# Designing a nanobody against a Bacillus subtilis DUF2247 protein

A tryptophan sits on a helix of this Bacillus subtilis DUF2247 family protein, near several glutamates, aliphatic side chains and a short loop. All structures and binding effects described here are computed, and none is measured.

Target sequence: MKIALNTFKVHHVNDDWKTLYVGLKQGWINKIEVMNYAVEYLMNHPGVHQEEVLELAWGDKDDIEEAILNILRVEENSFYAIEKRKWRYVILLEVKSNYSDHAMELLSKLAEVYADMNYPKRYGGFYSLSSF

Starting nanobody: QVQLQESGGGLVQAGGSLRLSCAASGSISSFNTVGWYRQAPGKQREFVAISYKTFILYAGSVKGRFTISRDNAKNTVYLQMNSLEPEDTAVYYCNVRNKTDEYWGQGTQVTVSA

This is the structural model for those sequences.
Amino acid sequence: MKIALNTFKVHHVNDDWKTLYVGLKQGWINKIEVMNYAVEYLMNHPGVHQEEVLELAWGDKDDIEEAILNILRVEENSFYAIEKRKWRYVILLEVKSNYSDHAMELLSKLAEVYADMNYPKRYGGFYSLSSF
Amino acid sequence: QVQLQESGGGLVQAGGSLRLSCAASGSISSFNTVGWYRQAPGKQREFVAISYKTFILYAGSVKGRFTISRDNAKNTVYLQMNSLEPEDTAVYYCNVRNKTDEYWGQGTQVTVSA
Repeated sequence: MKIALNTFKVHHVNDDWKTLYVGLKQGWINKIEVMNYAVEYLMNHPGVHQEEVLELAWGDKDDIEEAILNILRVEENSFYAIEKRKWRYVILLEVKSNYSDHAMELLSKLAEVYADMNYPKRYGGFYSLSSF
Repeated sequence: QVQLQESGGGLVQAGGSLRLSCAASGSISSFNTVGWYRQAPGKQREFVAISYKTFILYAGSVKGRFTISRDNAKNTVYLQMNSLEPEDTAVYYCNVRNKTDEYWGQGTQVTVSA
């Protein structure tokens, strides 16, 4: 089972620069995925001029995490825990998809993880996505 | 402080070519980012081409027809525009940037007749 930024798209969960930062920090995504995201971002935001996005699209810098923080202009502590929970939710959705033949055991484990993660009941599409 | 002046615009028939030049009043070698943008009447300014070090990105509508380049010795940025279409009609602006400074030119009109 491979976890990637495309996993968010498969499960219809929004991803942004916070998602990239946490995924990179946790080792769930790599430098190439960040570079590809930056290129796509430039194509979808034609007025963007931030050098940090161009640095990431260029792909030859080693300080990728700092570039993302400069794009965000917020402190890591303001988003990291919430975004890590979002990553965990997406990872669990992917596990469900790969192990659907064991649904009772998997659903029990998913419910336990939801309780432990302290997910907001009304976080975006989570309830609408609970149909595993 | 750098001043930018575009030139090479004008009237051209569809299918024709133009080469835009953007002359800088001082050295541009410290600017990692150079770009061309355009604004048609009643529309927002949009990027045409951006160059950052070895990375180059073109707007989808111009890819394969336009080429950005720079000559640091002449302190000039270029936009070669081939196979021009009426939809390319706009004021074209050059831009240079680094982490601390950003400069824009005054713009040059490009008009492509059918």

Numbering is sequential along each chain, not by an antibody scheme. Every mutation is in the nanobody, and each variant is compared with the parent sequence, the best design so far.

## Variant 1

Tyr52 in CDR2 lies against target Glu51, Leu54, Glu55 and Trp58; Asn98 in CDR3 grazes Glu51. What do Tyr52Phe and Asn98Gln do?

Prediction: The ranking is essentially unchanged, and the parent stays. Both replacements keep the old contacts, suggesting that the tyrosine hydroxyl contributes little in this pose.

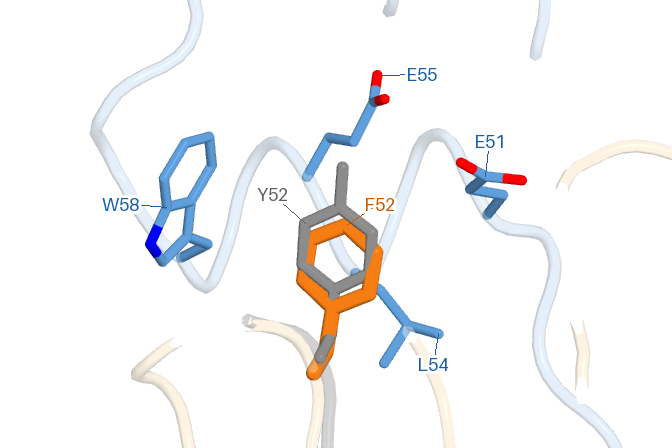
Tyr52Phe beside target Glu51, Leu54, Glu55 and Trp58, with the old side chain gray, the new orange and target residues blue. Here and below, any dashes link polar atoms that lie close in one sampled model; a bond that most other predictions lack is treated as absent in the text.

## Variant 2

Asn32 in CDR1 brushes target Glu51, and Lys53 in CDR2 rests on target Trp58. How do Asn32Asp and Lys53Ile fare?

Prediction: The variant ranks far lower, with no reliable pose. Adding negative charge and removing positive charge probably suits this acidic helix poorly.

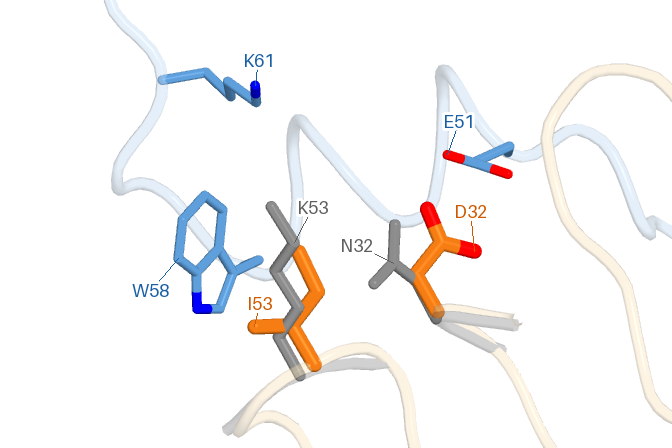
Lys53Ile and Asn32Asp, overlaid on the parent pose, with target Glu51, Trp58 and Lys61.

## Variant 3

Thr54 in CDR2 hydrogen-bonds to target Trp58, and Arg97 in CDR3 to the backbone of target His49. What follows from Thr54Ile and Arg97His?

Prediction: Predicted affinity increases, and this becomes the parent sequence. Ile54 packs against target Trp58 and His97 against target Val48. Framework Tyr37 gains contact with target Pro46 and a hydrogen bond to Gly47's backbone. These gains may outweigh the lost contacts, though neither mutation can be credited alone.

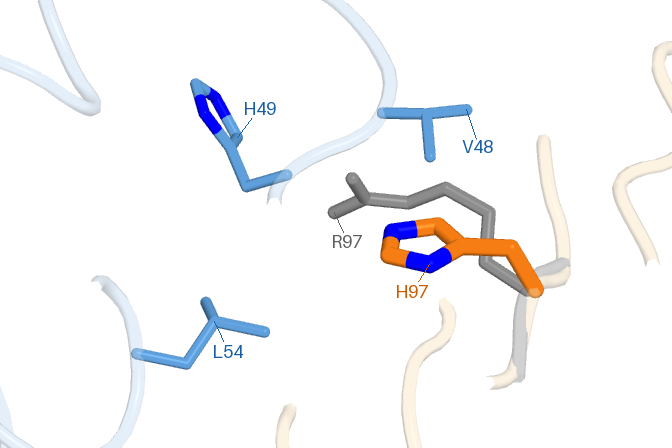
Arg97His with target Val48, His49 and Leu54, the old binder overlaid on the new pose.

## Variant 4

In the new parent, Tyr52 also hydrogen-bonds to target Glu55, while the nanobody's Tyr58 in CDR2 skims target Met43. What about Tyr52Phe with Tyr58His?

Prediction: This variant ranks much lower. Phe52 keeps the packing but loses the hydrogen bond, and Lys53's salt bridge to target Glu55 disappears. The hydroxyl may matter now that it has a partner, although His58, still only skimming Met43, could share responsibility.

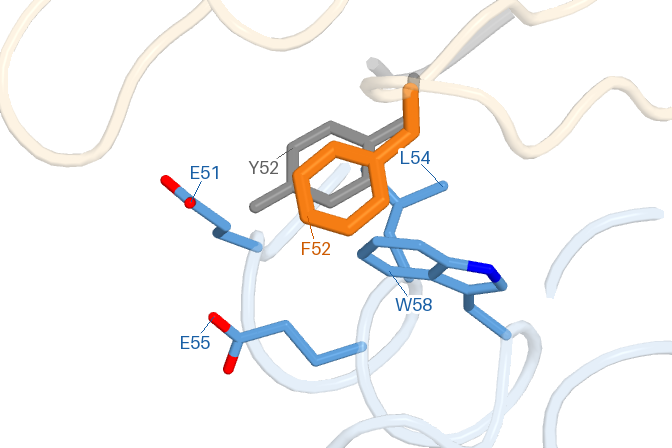
Tyr52Phe with target Glu51, Leu54, Glu55 and Trp58.

## Variant 5

Thr33 in CDR1 touches target Leu54, and Lys99 in CDR3 lies against target Glu51. Where do Thr33Val and Lys99His lead?

Prediction: Predicted affinity decreases sharply. Val33 retains its contact, but His99 finds no stable partner and Lys53's salt bridge is lost. A weaker hold on the target's glutamates is a plausible cause.

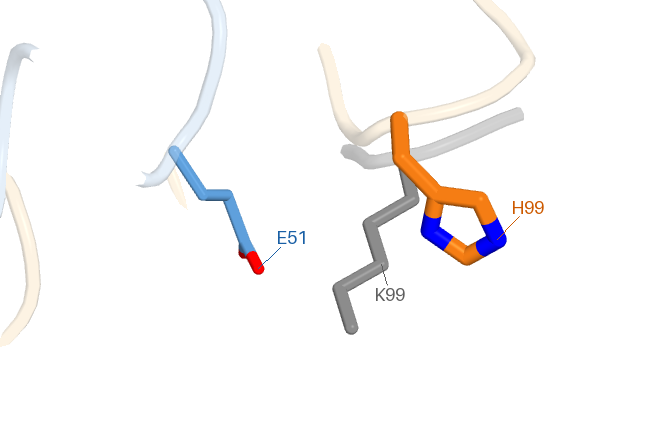
Lys99His with target Glu51.

## Variant 6

Lys99 contacts target Glu51, and Glu102, also in CDR3, contacts target Val48. How do Lys99Asn and Glu102Tyr compare?

Prediction: The variant ranks higher and becomes the parent. Asn99 packs on target Glu51 and hydrogen-bonds to its backbone, Tyr102 lies on Val48, and the nanobody's Ile50 now reaches target Leu54. A short amide may fit the backbone well, and a ring probably suits valine better than a carboxylate does; their contributions are not separated.

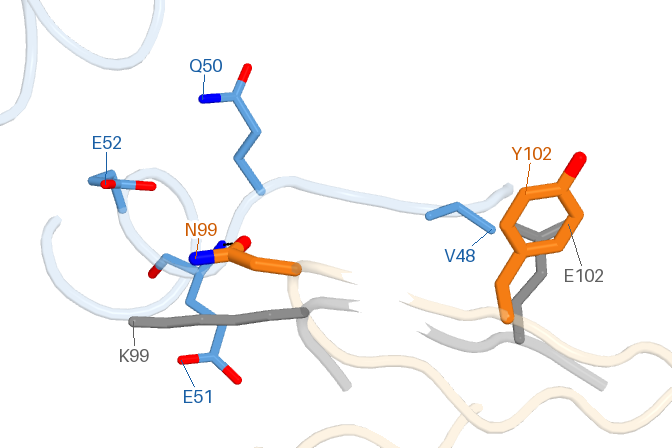
Lys99Asn and Glu102Tyr with target Val48, Gln50, Glu51 and Glu52.

## Variant 7

Asn32 now hydrogen-bonds to target Glu51, and Ile50 in CDR2 meets target Leu54. What is the effect of Asn32Ile and Ile50Phe?

Prediction: The ranking falls steeply, and no dependable pose emerges. Isoleucine's side chain cannot hydrogen-bond, and phenylalanine may crowd the interface.

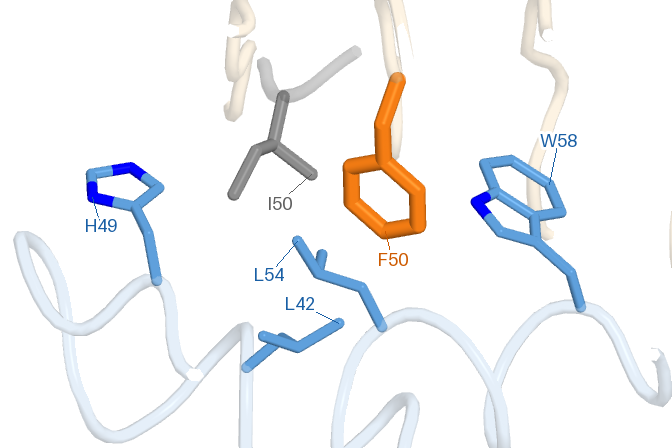
Ile50Phe with target Leu42, His49, Leu54 and Trp58.

## Variant 8

Tyr52 sits on the target helix, bonded to Glu55; the nanobody's Tyr58 grazes target Met43. How do Tyr52Trp and Tyr58Leu rank?

Prediction: Far lower. Trp52 extends to target Asp60 but loses the Glu55 bond, while Leu58 remains peripheral. Despite some gains elsewhere, the nanobody's Asn32, Ile50 and Lys53 each lose a contact, so the larger ring may displace its neighbors.

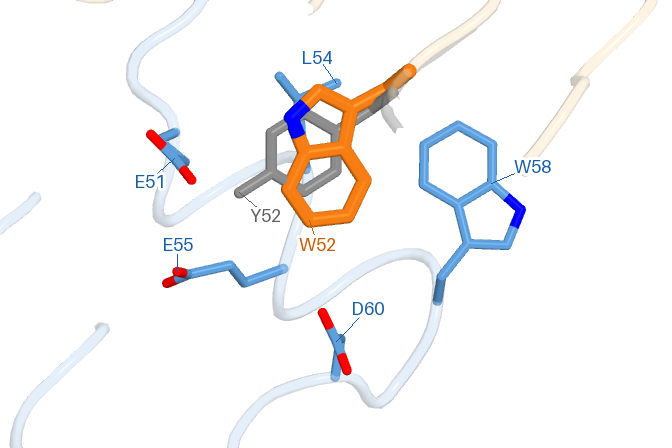
Tyr52Trp with target Glu51, Leu54, Glu55, Trp58 and Asp60.

## Variant 9

Lys53 pairs with target Glu55 and leans on Trp58; Phe55 in CDR2 covers target Ala57 and Trp58. What happens with Lys53Tyr and Phe55Tyr?

Prediction: Predicted affinity decreases greatly. The nanobody adopts another pose, with Tyr53 lacking lasting contacts and Tyr55 on target Met43. Losing the charge or adding a hydroxyl at a nonpolar patch could explain the shift.

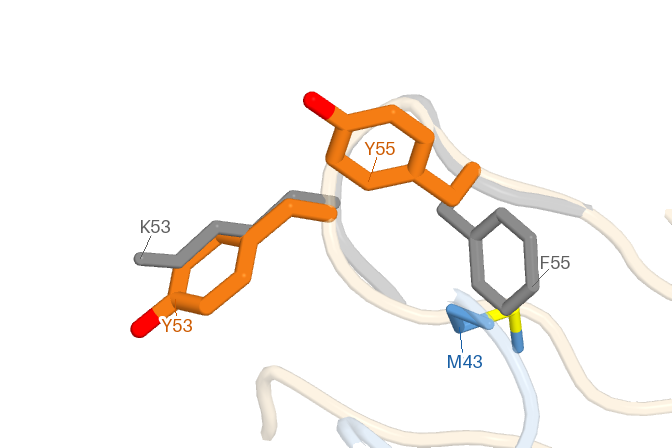
Phe55Tyr and Lys53Tyr with target Met43, the old binder overlaid on the new pose.

## Variant 10

The nanobody's Tyr58 brushes target Met43, and Asn99 binds the backbone of target Glu51. What comes of Tyr58Trp and Asn99Tyr?

Prediction: The variant ranks far below its parent and cannot be placed reliably. Both side chains grow, and tyrosine may be unable to reproduce asparagine's close backbone contact.

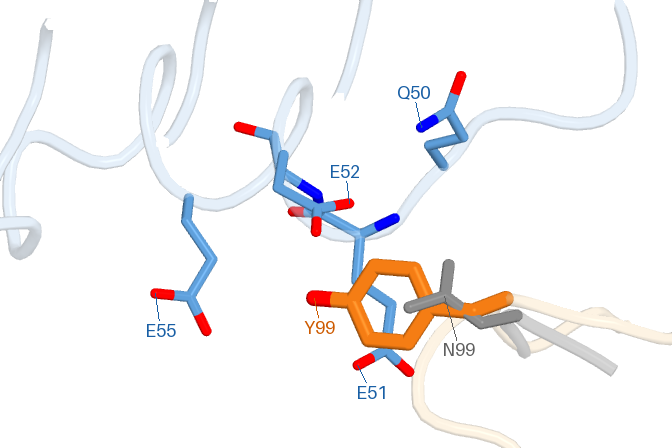
Asn99Tyr, overlaid on the parent pose, with target Gln50, Glu51, Glu52 and Glu55.

## Variant 11

His97 touches target Val48 and now hydrogen-bonds to His49's backbone, while Asn99 holds target Glu51. What do His97Arg and Asn99Glu change?

Prediction: Predicted affinity decreases steeply, leaving the pose uncertain. Arginine was accommodated in the starting design, so repulsion between Glu99 and the target's glutamates is the likelier cause.

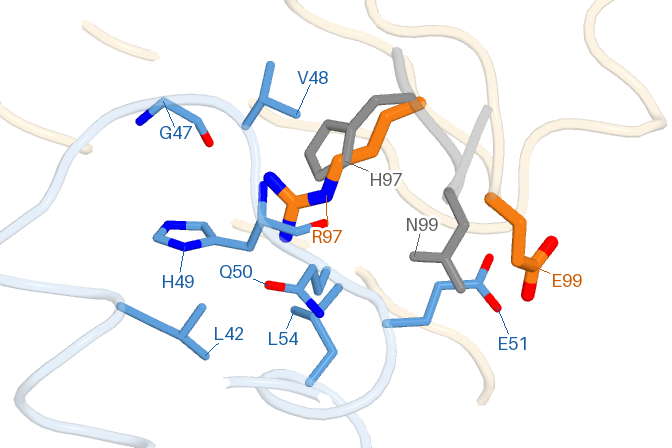
His97Arg and Asn99Glu, overlaid on the parent pose, with target residues including Val48, His49 and Glu51.

## Variant 12

The nanobody's Tyr52 and Ile54 both contact target Trp58, and Tyr52 also bonds to Glu55. How does Tyr52Leu with Ile54Leu perform?

Prediction: It ranks much lower, without a trustworthy pose. Leu52 offers neither a ring nor a hydroxyl, which probably matters more than the reshaping at nanobody position 54.

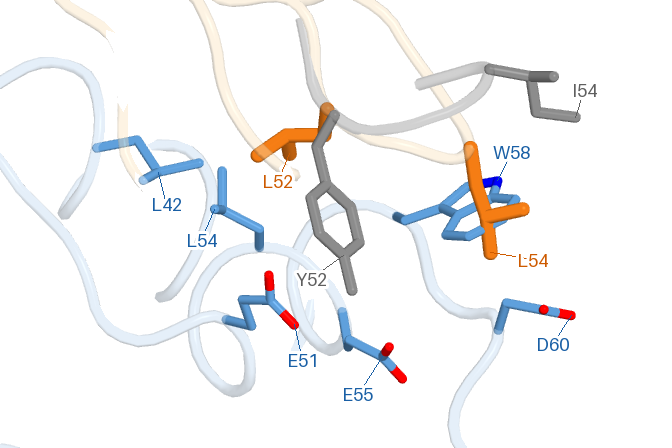
Tyr52Leu and Ile54Leu, overlaid on the parent pose, with target residues including Glu51, Leu54, Glu55 and Trp58.

## Variant 13

Asn32 and Asn99 both hydrogen-bond to target Glu51. What results from Asn32Thr and Asn99Asp?

Prediction: Expected affinity decreases heavily, and no pose is convincing. Threonine may be too short, while aspartate replaces a hydrogen-bond donor with negative charge beside a glutamate.

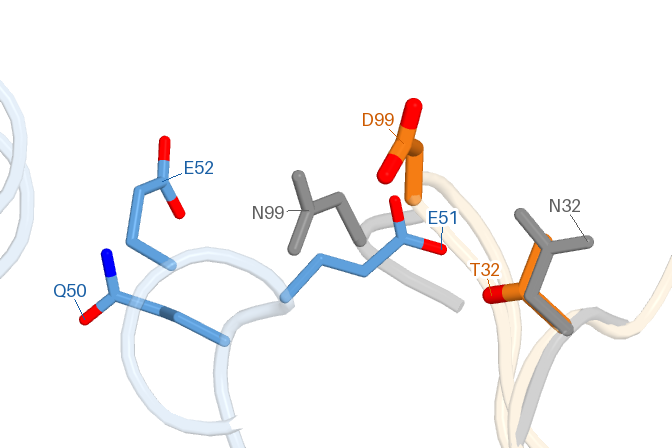
Asn99Asp and Asn32Thr, overlaid on the parent pose, with target Gln50, Glu51 and Glu52.

## Variant 14

Lys53 contacts target Glu55 and Trp58, and Asn99 contacts target Glu51. Where do Lys53Arg and Asn99His rank?

Prediction: Far lower, with the pose unresolved. Histidine at position 99 lacked a stable partner in variant 5 and may fit poorly again, though arginine could also contribute.

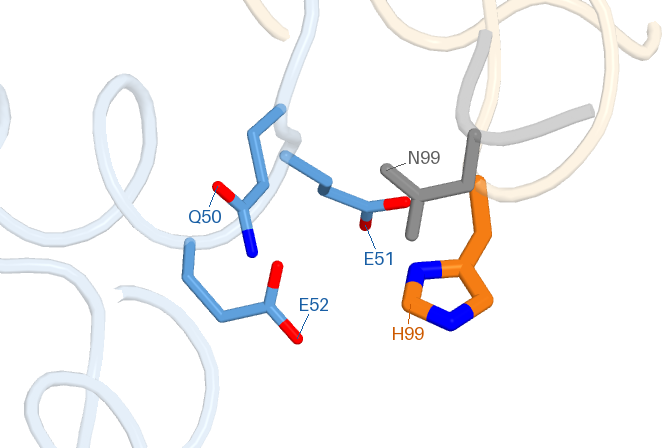
Asn99His with target Gln50, Glu51 and Glu52.

## Variant 15

The nanobody's Lys53 and Ile54 both rest on target Trp58, with Lys53 also pairing with Glu55. What do Lys53Arg and Ile54Leu do together?

Prediction: Predicted affinity decreases sharply, and no reliable pose is found. Charge and hydrophobicity are preserved, so shape may matter, but no contacts are available to explain the result.

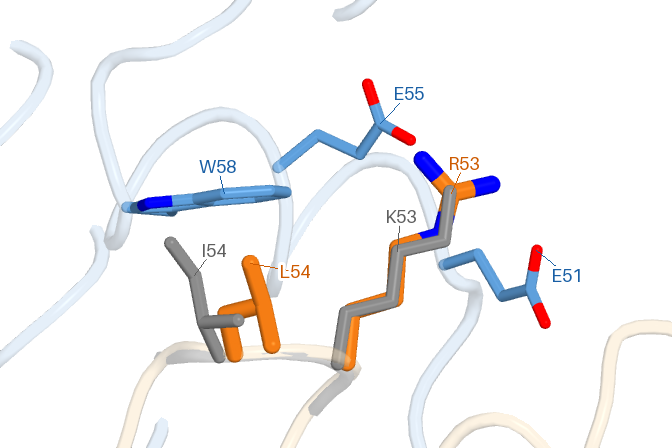
Lys53Arg and Ile54Leu, overlaid on the parent pose, with target Glu51, Glu55 and Trp58.

## What this target wants

The best design is variant 6, carrying Thr54Ile, Arg97His, Lys99Asn and Glu102Tyr. It ranks far higher than the starting nanobody, and its interface is confidently predicted.

Final sequence: QVQLQESGGGLVQAGGSLRLSCAASGSISSFNTVGWYRQAPGKQREFVAISYKIFILYAGSVKGRFTISRDNAKNTVYLQMNSLEPEDTAVYYCNVHNNTDYYWGQGTQVTVSA

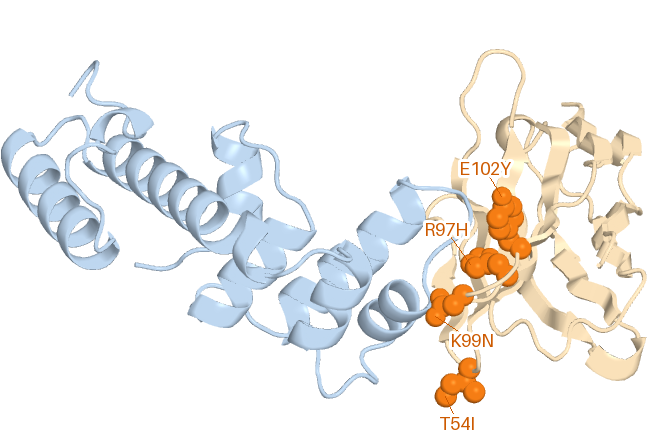
The final complex, with the target pale blue, the nanobody pale orange and the changed side chains as orange spheres.

The predictions favor nonpolar packing around target Trp58, supplied by the nanobody's Tyr52, Ile54, Phe55 and the stem of Lys53. Nanobody Thr33 and Ile50 cover target Leu54, while Leu57 and Phe47 meet the neighboring helix around target Met43.

They also favor well-placed polar partners for the target's glutamates: Asn32 and Asn99 for Glu51, and Tyr52's hydroxyl and Lys53's charge for Glu55. Along the target loop from Pro46 to His49, they favor rings: Tyr37, His97, Tyr102 and Trp104, with Tyr37 and His97 bonding to backbone.

The predictions argue against acidic residues facing target Glu51, rings at nanobody position 99, and even conservative changes that disturb the partners of target Glu55. Because mutations come in pairs, these individual preferences remain inferences.